Side-chain changes in a minibinder against a SPOR domain-containing protein

A tryptophan on one of the target's strands was the most distinctive residue of the site, a broad aromatic ring on a surface that also offered a methionine, exposed backbone and scattered charges. The target was a SPOR domain-containing protein, and the design was a helical minibinder of 93 residues. Every structure and outcome here was computed, so statements about binding are predictions with no measurements behind them.

Target sequence: MPAATKVAAENTKTKPAAKNAKTKLADADEPKSKGKKKKNPKATYAIQVGAFKDKSLASDWVKKMQSRFGEHLTDSTTQIAKNDNGWYRTRFATLTKEQAAAACKSISAKHLDCMVIKPEA

Starting binder: QRRRRAEEEEEERMIEEFRRELQEDPQRFEMFEDYKEQIREAMENDDDEGAEDGLEQFNNFIQRYKGSRNYRVLRRLYNRLRREFERRRRRRQ

Backbone model:
Amino acid sequence: MPAATKVAAENTKTKPAAKNAKTKLADADEPKSKGKKKKNPKATYAIQVGAFKDKSLASDWVKKMQSRFGEHLTDSTTQIAKNDNGWYRTRFATLTKEQAAAACKSISAKHLDCMVIKPEA
Amino acid sequence: QRRRRAEEEEEERMIEEFRRELQEDPQRFEMFEDYKEQIREAMENDDDEGAEDGLEQFNNFIQRYKGSRNYRVLRRLYNRLRREFERRRRRRQ
Repeated sequence: MPAATKVAAENTKTKPAAKNAKTKLADADEPKSKGKKKKNPKATYAIQVGAFKDKSLASDWVKKMQSRFGEHLTDSTTQIAKNDNGWYRTRFATLTKEQAAAACKSISAKHLDCMVIKPEA
Repeated sequence: QRRRRAEEEEEERMIEEFRRELQEDPQRFEMFEDYKEQIREAMENDDDEGAEDGLEQFNNFIQRYKGSRNYRVLRRLYNRLRREFERRRRRRQ
């Protein structure tokens, strides 16, 4: 790790974030919410699928979970929030109670951690 | 007042025992803390549905430790939380 030259080689252009920046670029100019999904007033639940000390690890986990369990997470809102202990909790919000339970059931069946998060009221 | 502190101290010892038994897997320890906090908040707010749901989730979480020493500690914590929930609910009836 002492070779700072490797870091300079990654001066961003070489790794044109084509891998990870897609998510944030896809949000710019988003008139394409195809069929404005009617806001579901009961979609106040979330699931928590991990906690990481490093924000980039949390972000990578979010992408992996979206890829593997996309059918459960299509309507969800991704949340990565740091708690008072310095951990980044990885959550998918904007789910109904039923959607959250189904997602956690599927995730747990693959031996992964999942916790349904009750709405804040 | 002093009873509350004694119970808090016992709970802290059980959590520390779990942390040692988990072999310092801090990722899973943080998930465990979140389960416990969610259940405790539901009980303090008299949210019986939330407490029951949280206890079921915690029980499912601990099943991943079946067959290990961590399971015994987690099961004792679960039974203690379940008993506390039931005691609080009956007091309100």

At the start, the binder's second helix lay across the target's strands from Trp87 to Met115, while its third helix reached the target's Lys97, Val116 and the loop around Asp113. Each candidate was made from the incumbent, the best design so far, and compared with it. All mutations were in the binder.

The first candidate changed glutamine 38 to valine and asparagine 45 to aspartate, and was expected to help. Val38 gave up a hydrogen bond to the target's Val116 backbone and only grazed that strand, but Asp45 formed a new salt bridge with the target's Lys118. The binder's Met31 and Tyr35 also picked up contacts. The charge pairing plausibly contributed, and both mutations were kept.

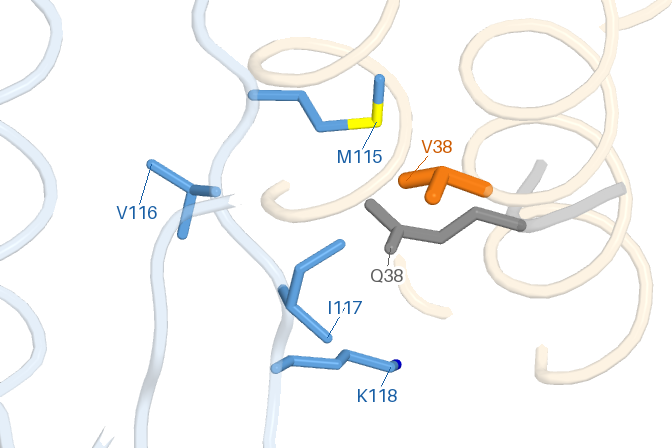
Glutamine 38 to valine near target Met115, Val116 and Lys118, with the old side chain gray, the new one orange and target residues blue. The close-ups each come from a single predicted structure, whose polar contacts are dashed; some don't hold up in repeat predictions, and the text doesn't count them.

Glutamate 30 to alanine with aspartate 34 to glycine was expected to hurt badly. Glu30 had hydrogen-bonded to the target's Trp87, and Asp34 had engaged its Gln48 and Arg89. No reliable binding arrangement emerged without these acids, and glycine may also have loosened the helix.

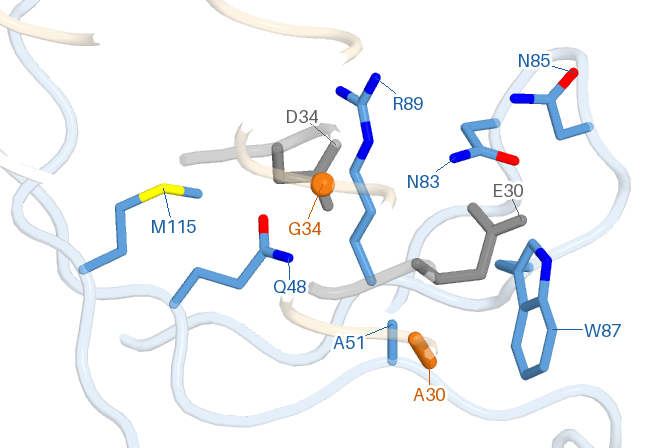
Glutamate 30 to alanine and aspartate 34 to glycine, with target Gln48, Trp87 and Arg89.

Methionine 31 to phenylalanine plus aspartate 45 to glutamine was also expected to do serious harm. Met31 had nestled against the target's Gln48, Gly50, Ala51, Asp113 and Met115, and a neutral glutamine could not preserve the salt bridge to Lys118. The variant could not be placed with confidence, leaving the cause open.

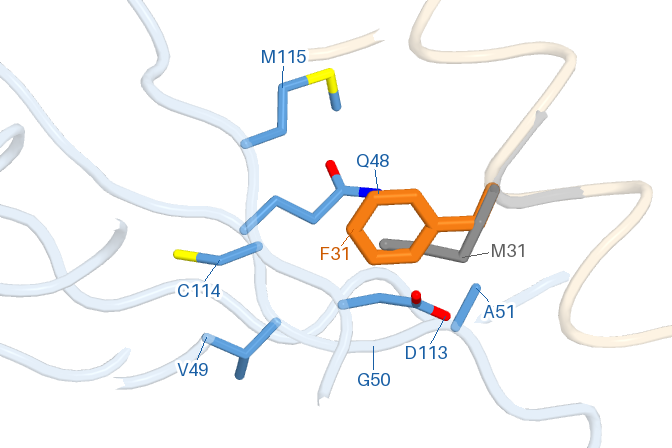
Methionine 31 to phenylalanine, with target Gln48, Gly50 and Met115.

Methionine 31 to tryptophan, paired with tyrosine 65 to arginine, was expected to help and became the incumbent. Trp31 spread over target residues Gln48 to Gly50 and Asp113 to Met115, where the glycine's lack of a side chain presumably left room for a flat ring. Arg65 made a salt bridge with the target's Asp113, whereas the tyrosine had made no lasting contact. Either could explain the gain.

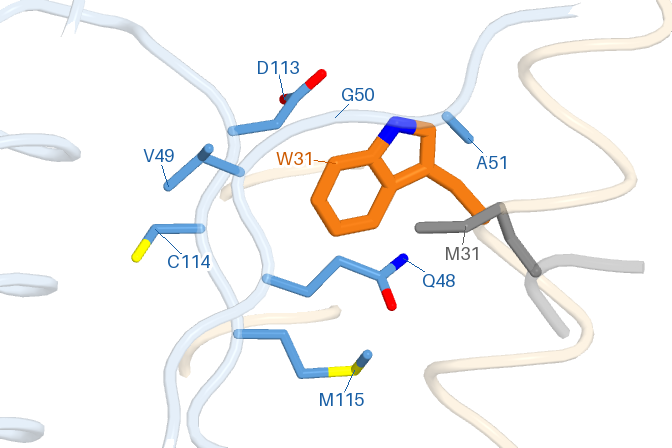
Methionine 31 to tryptophan, with target Gln48, Val49, Gly50 and Asp113.

A large setback was expected from glutamate 30 to methionine with arginine 64 to serine. Glu30 had by now been bonding to the target's Asn83, Asn85 and Arg89, while Arg64 had held its His111 to Asp113 loop. Met30 found no stable partner, the short Ser64 hardly reached Asp113, and the binder moved.

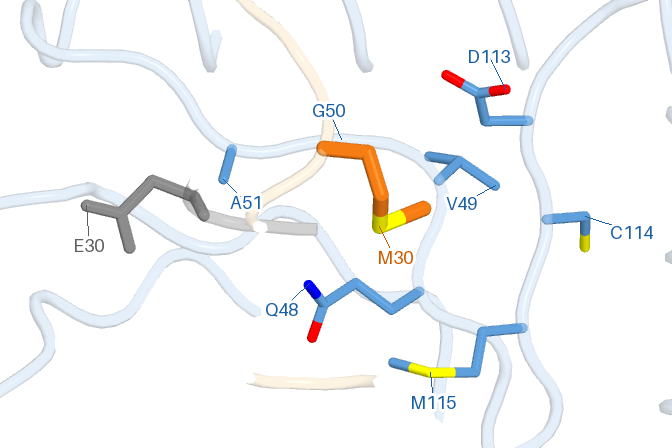
Glutamate 30 to methionine near target Gln48, Gly50 and Asp113, with the old binder laid onto the new pose.

Glutamate 12 to arginine and tyrosine 35 to phenylalanine were together expected to help, and were carried forward. Phe35 still rested on the target's Met115, but lacked the hydroxyl that had bonded to the Cys114 backbone, so that bond appeared dispensable. Position 12 stayed out of contact, and no new interaction explained the gain.

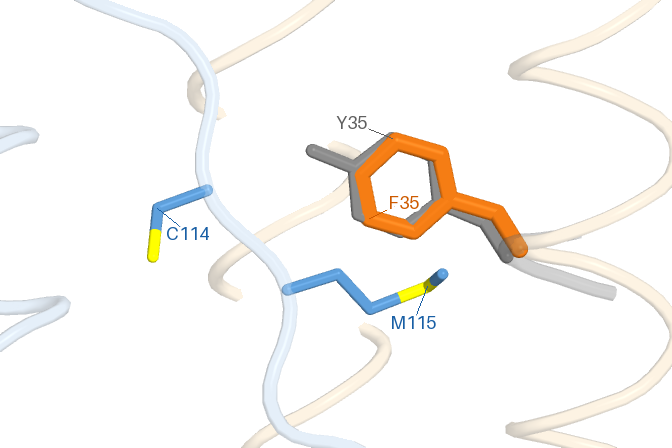
Tyrosine 35 to phenylalanine, with target Cys114 and Met115.

Isoleucine 15 to serine with arginine 69 to isoleucine was expected to hurt greatly. Neither position held steady contact with the target before or after, so the interface offered no explanation. Losing a hydrophobic residue from the first helix might have unsettled the binder's own fold.

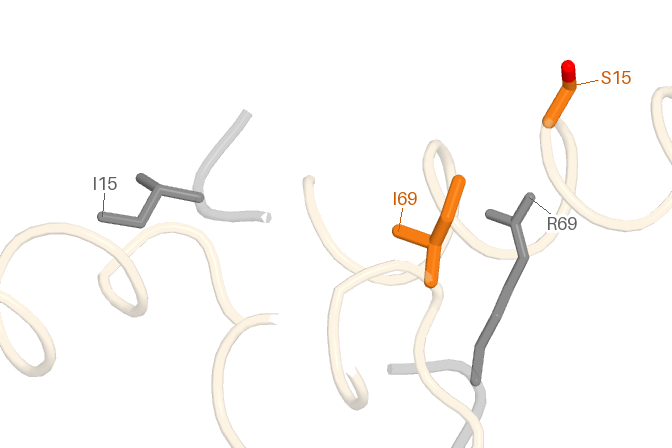
Isoleucine 15 to serine and arginine 69 to isoleucine, with the old binder laid onto the new pose and no target residue close enough to draw.

Valine 38 to tyrosine plus glutamine 57 to leucine was expected to be very damaging. Val38 had come to lie against the target's Met115, and Gln57 had hydrogen-bonded to its Val116 backbone. Leucine cannot make that bond, and tyrosine may have been too bulky. No convincing complex was predicted.

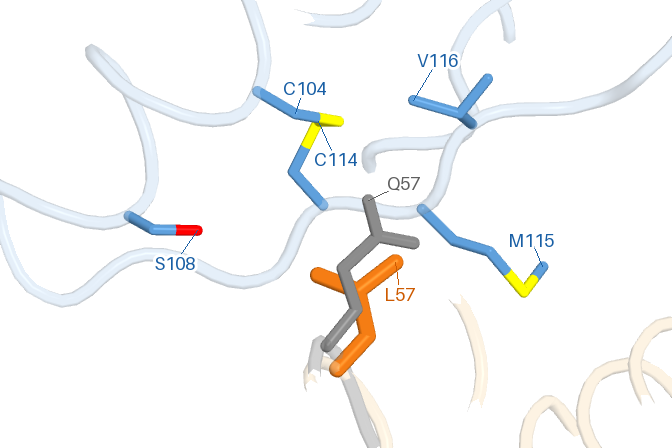
Glutamine 57 to leucine near target Ser108, Met115 and Val116, with the variant laid onto the earlier pose.

Glutamine 57 to histidine and arginine 65 to lysine were expected to hurt considerably too. Histidine can hydrogen-bond and lysine is still positive, yet the variant had no dependable docking position. The old bonds to the target's Val116 backbone and Asp113 may have required a particular reach and geometry.

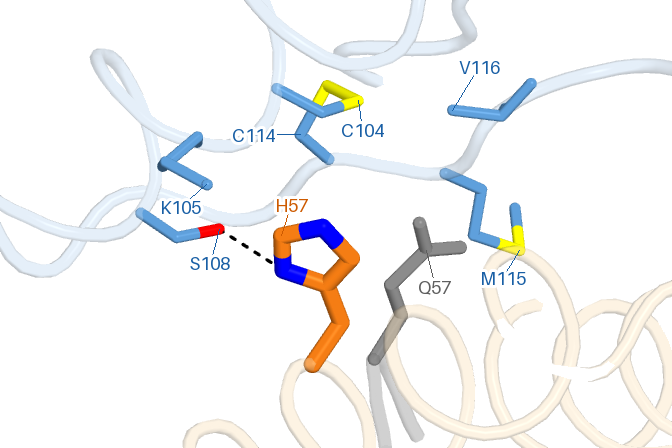
Glutamine 57 to histidine, with target Ser108, Cys114 and Val116.

With arginine 64 to methionine and arginine 65 to glutamine, the expected harm was again large. Met64 still lay along the target's His111 to Asp113 loop, but both salt bridges to Asp113 disappeared, along with the hydrogen bond to the Leu112 backbone. Packing alone apparently could not replace them.

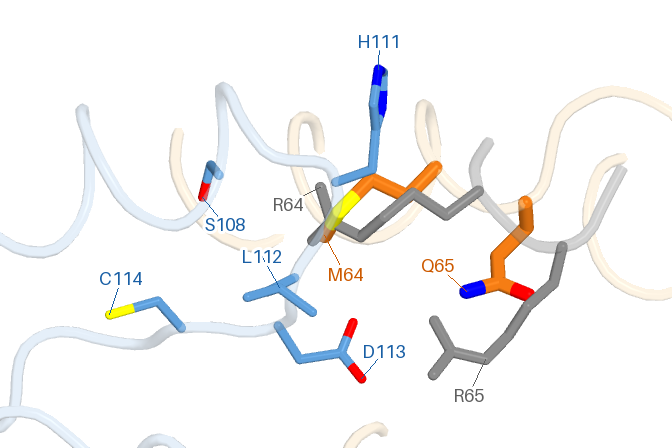
Arginine 64 to methionine and arginine 65 to glutamine, with target His111, Leu112 and Asp113.

Another candidate combined glutamine 27 to tryptophan, glutamate 30 to valine, phenylalanine 35 to valine and glutamine 57 to phenylalanine, and was expected to hurt severely. Trp27 lost the hold on the target's Ala51 backbone and Trp87. Val30 and Val35 still touched its Trp87 and Met115, respectively, and Phe57 lay against Asp113 to Met115. The binder shifted, probably because polar bonds to the target's Ala51, Asn83, Arg89 and Val116 had been traded for less directional packing.

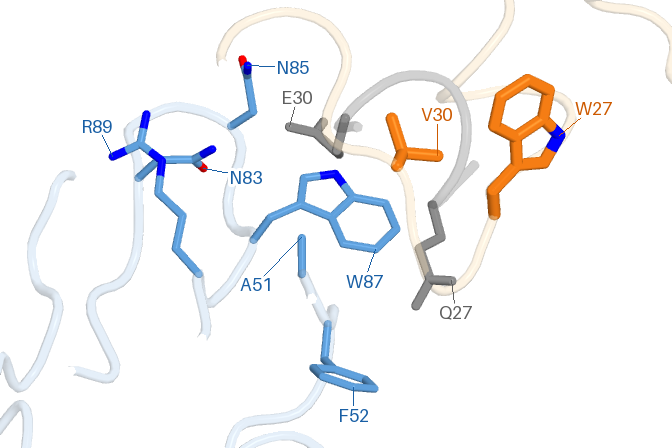
Glutamate 30 to valine and glutamine 27 to tryptophan, with target Ala51, Asn83, Trp87 and Arg89.

Glutamine 57 to arginine with phenylalanine 61 to methionine was expected to set binding far back. The longer Arg57 reached the target's Cys104 and Ser108 instead of its Val116 backbone, while Met61 kept the contact with Asp113. The binder slid, and its Gln27 and Glu30 lost hydrogen bonds across the site, suggesting that the new bond to Ser108 was a poor exchange.

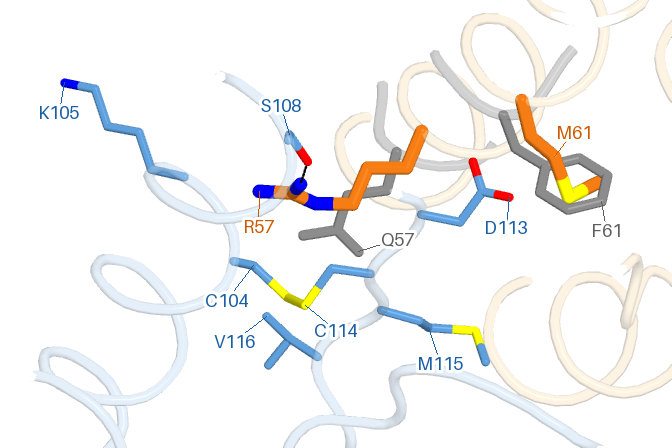
Glutamine 57 to arginine and phenylalanine 61 to methionine, with target Cys104, Ser108, Asp113 and Val116.

Substantial harm was expected from glutamine 27 to tyrosine plus phenylalanine 35 to leucine. Tyr27 merely brushed the target's Ala51, where glutamine had bonded to the backbone. Leu35 stayed on its Met115, but the binder changed position and Glu30 lost its salt bridge to the target's Arg89. A slim amide seemed to suit position 27 better than a ring.

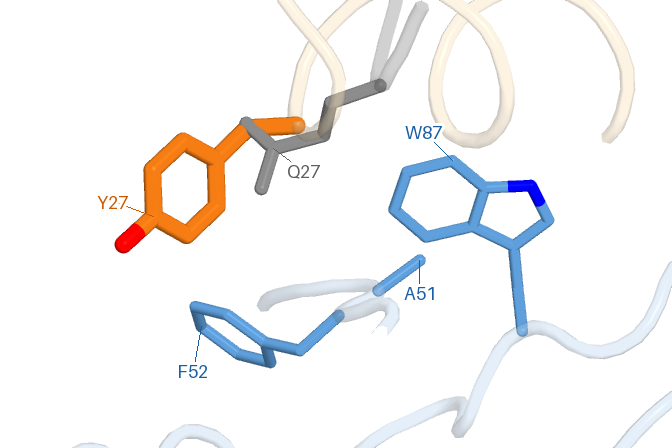
Glutamine 27 to tyrosine, with target Ala51, Phe52 and Trp87.

Glutamate 30 to leucine and tryptophan 31 to leucine were expected to hurt a great deal. The helix settled differently, with Leu30 taking over the target patch around Gly50 and Leu31 moving to Ala51 and Trp87. The glutamate's bonds to the target's Asn83 and Arg89 were gone, as were the contacts of the binder's Gln27. Two similar greasy side chains seemed unable to keep the helix aligned.

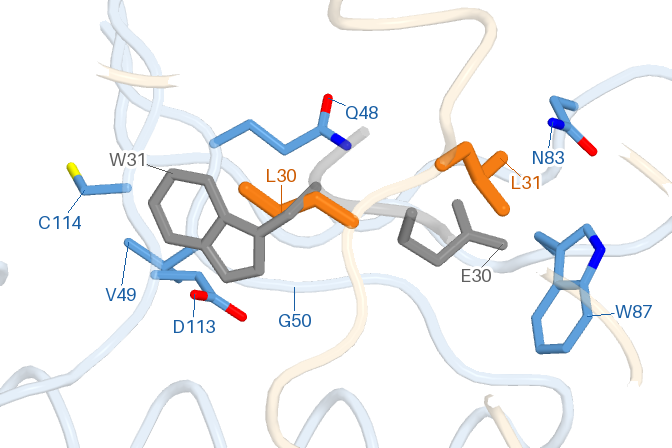
Glutamate 30 to leucine and tryptophan 31 to leucine near target Gly50 and Trp87, with the old binder laid onto the new pose.

Glutamate 30 to methionine, tryptophan 31 to leucine, aspartate 45 to tyrosine and arginine 64 to leucine were jointly expected to hurt heavily. A similar displacement put Met30 by the target's Gln48 and Val49, and Leu31 on its Trp87. Tyr45 touched the target's Ala121 and Leu64 its His111 and Leu112, but none of this appeared to repay the lost salt bridges to Arg89, Lys118 and Asp113.

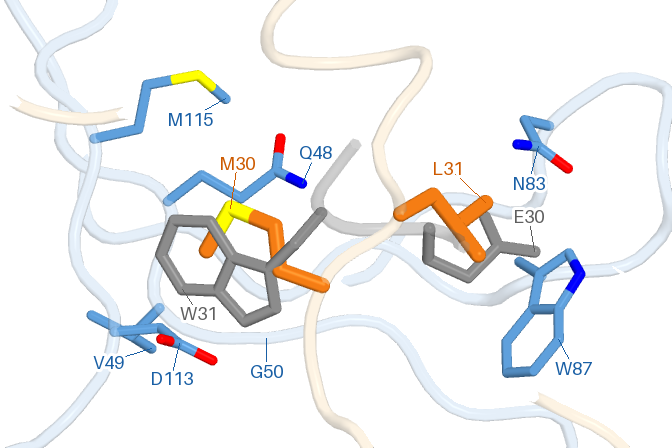
Glutamate 30 to methionine and tryptophan 31 to leucine near target Gln48 and Trp87, with the old binder laid onto the new pose.

Aspartate 34 to glutamate with phenylalanine 35 to methionine was expected to be much more hindrance than help. Asp34 had linked the target's Gln48 and Arg89, next to Phe35 on its Met115. Charge and hydrophobicity were preserved, yet the modelled placement became uncertain, perhaps because the longer acid or the more flexible methionine fitted poorly.

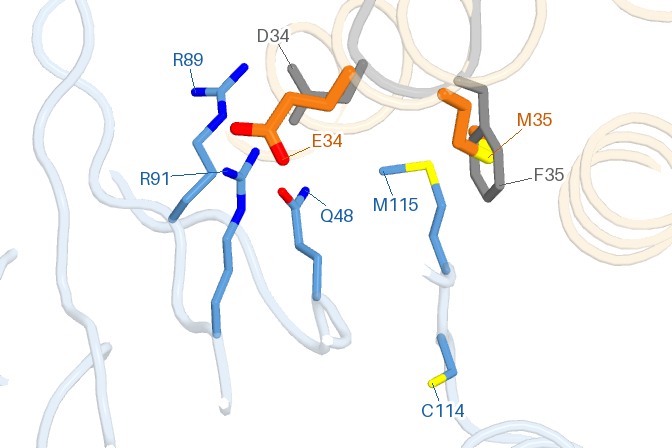
Aspartate 34 to glutamate and phenylalanine 35 to methionine near target Gln48, Arg89 and Met115, with the variant laid onto the earlier pose.

Leucine 22 to arginine, on its own, was expected to help and gave a new incumbent. Neither side chain at this first-helix position made steady contact with the target. The binder's Arg64 gained a hydrogen bond to the target's Ser108, so the benefit was presumably indirect.

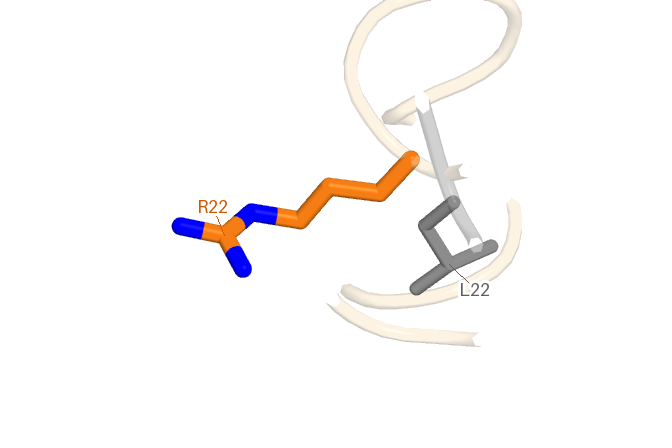
Leucine 22 to arginine, with no target residue close enough to draw.

Arginine 2 to glutamate, glutamate 33 to leucine, glycine 50 to alanine and asparagine 70 to serine were expected to help as a set, and all were kept. The binder's Ala50 made a new contact with the target's Lys118, and alanine also favors helices more than glycine does. Leu33 skimmed the target's Asn85, against which Glu30 now packed, while positions 2 and 70 stayed clear. No single mutation could be credited.

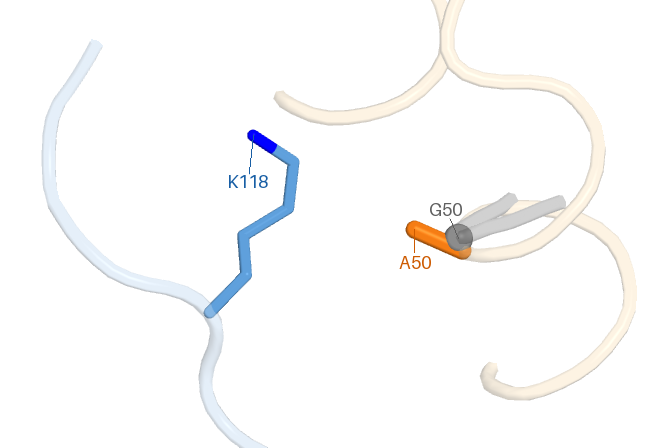
Glycine 50 to alanine in the binder, with target Lys118.

Alanine 50 to arginine with arginine 64 to glutamine was expected to hurt sharply. Arg50 brought a positive charge close to the target's Lys118, and the binder shifted, losing the salt bridge from Asp45 to that lysine. Gln64 only grazed the target's Ser108 and Asp113 loop, which arginine had gripped. Repulsion and lost charge pairing may both have contributed.

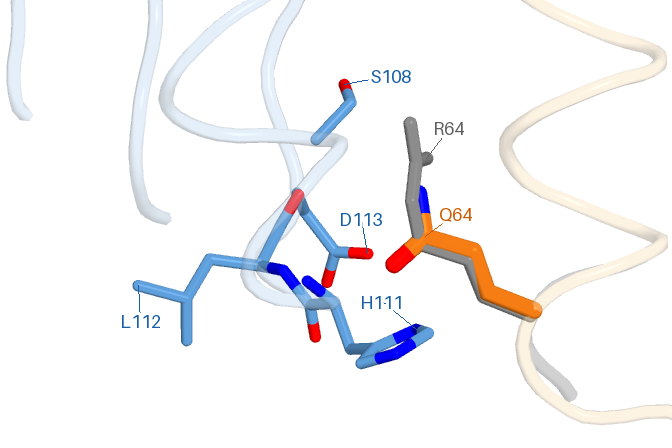
Arginine 64 to glutamine near target Ser108, His111 and Asp113, with the old binder laid onto the new pose.

The best design overall was therefore the incumbent that introduced Glu2, Leu33, Ala50 and Ser70, on top of Arg12, Arg22, Trp31, Phe35, Val38, Asp45 and Arg65. It was predicted to bind far better than the start, with a confidently modelled interface.

Final binder: QERRRAEEEEERRMIEEFRRERQEDPQRFEWFLDFKEVIREAMEDDDDEAAEDGLEQFNNFIQRRKGSRSYRVLRRLYNRLRREFERRRRRRQ

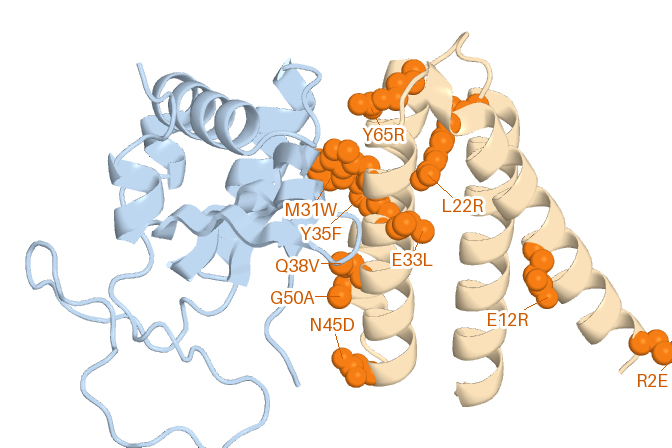
The final complex, with the target pale blue, the binder pale orange and side chains that differ from the start as orange spheres.

The predictions favored a compact hydrophobic center held in place by polar side chains, although most mutations came in groups and individual roles remained inferences. The center was binder Trp31 over the target's Gln48 to Gly50, with Phe35 and Val38 on its Met115. Beside it, the binder's Pro26, Gln27 and Glu30 surrounded the target's Trp87. Glutamine was favored at 27 and 57 for bonding to the target's Ala51 and Val116 backbone.

The target's charges were best met by opposite ones: binder Glu30 and Asp34 at Arg89, Asp45 and Asp47 at Lys118, Glu49 at Lys97, and Arg64 and Arg65 at Asp113. A small alanine suited binder position 50. The predictions argued against replacing the polar anchors with hydrophobic residues, putting positive charge beside the target's Lys118, or assuming that conservative swaps and distant positions were harmless.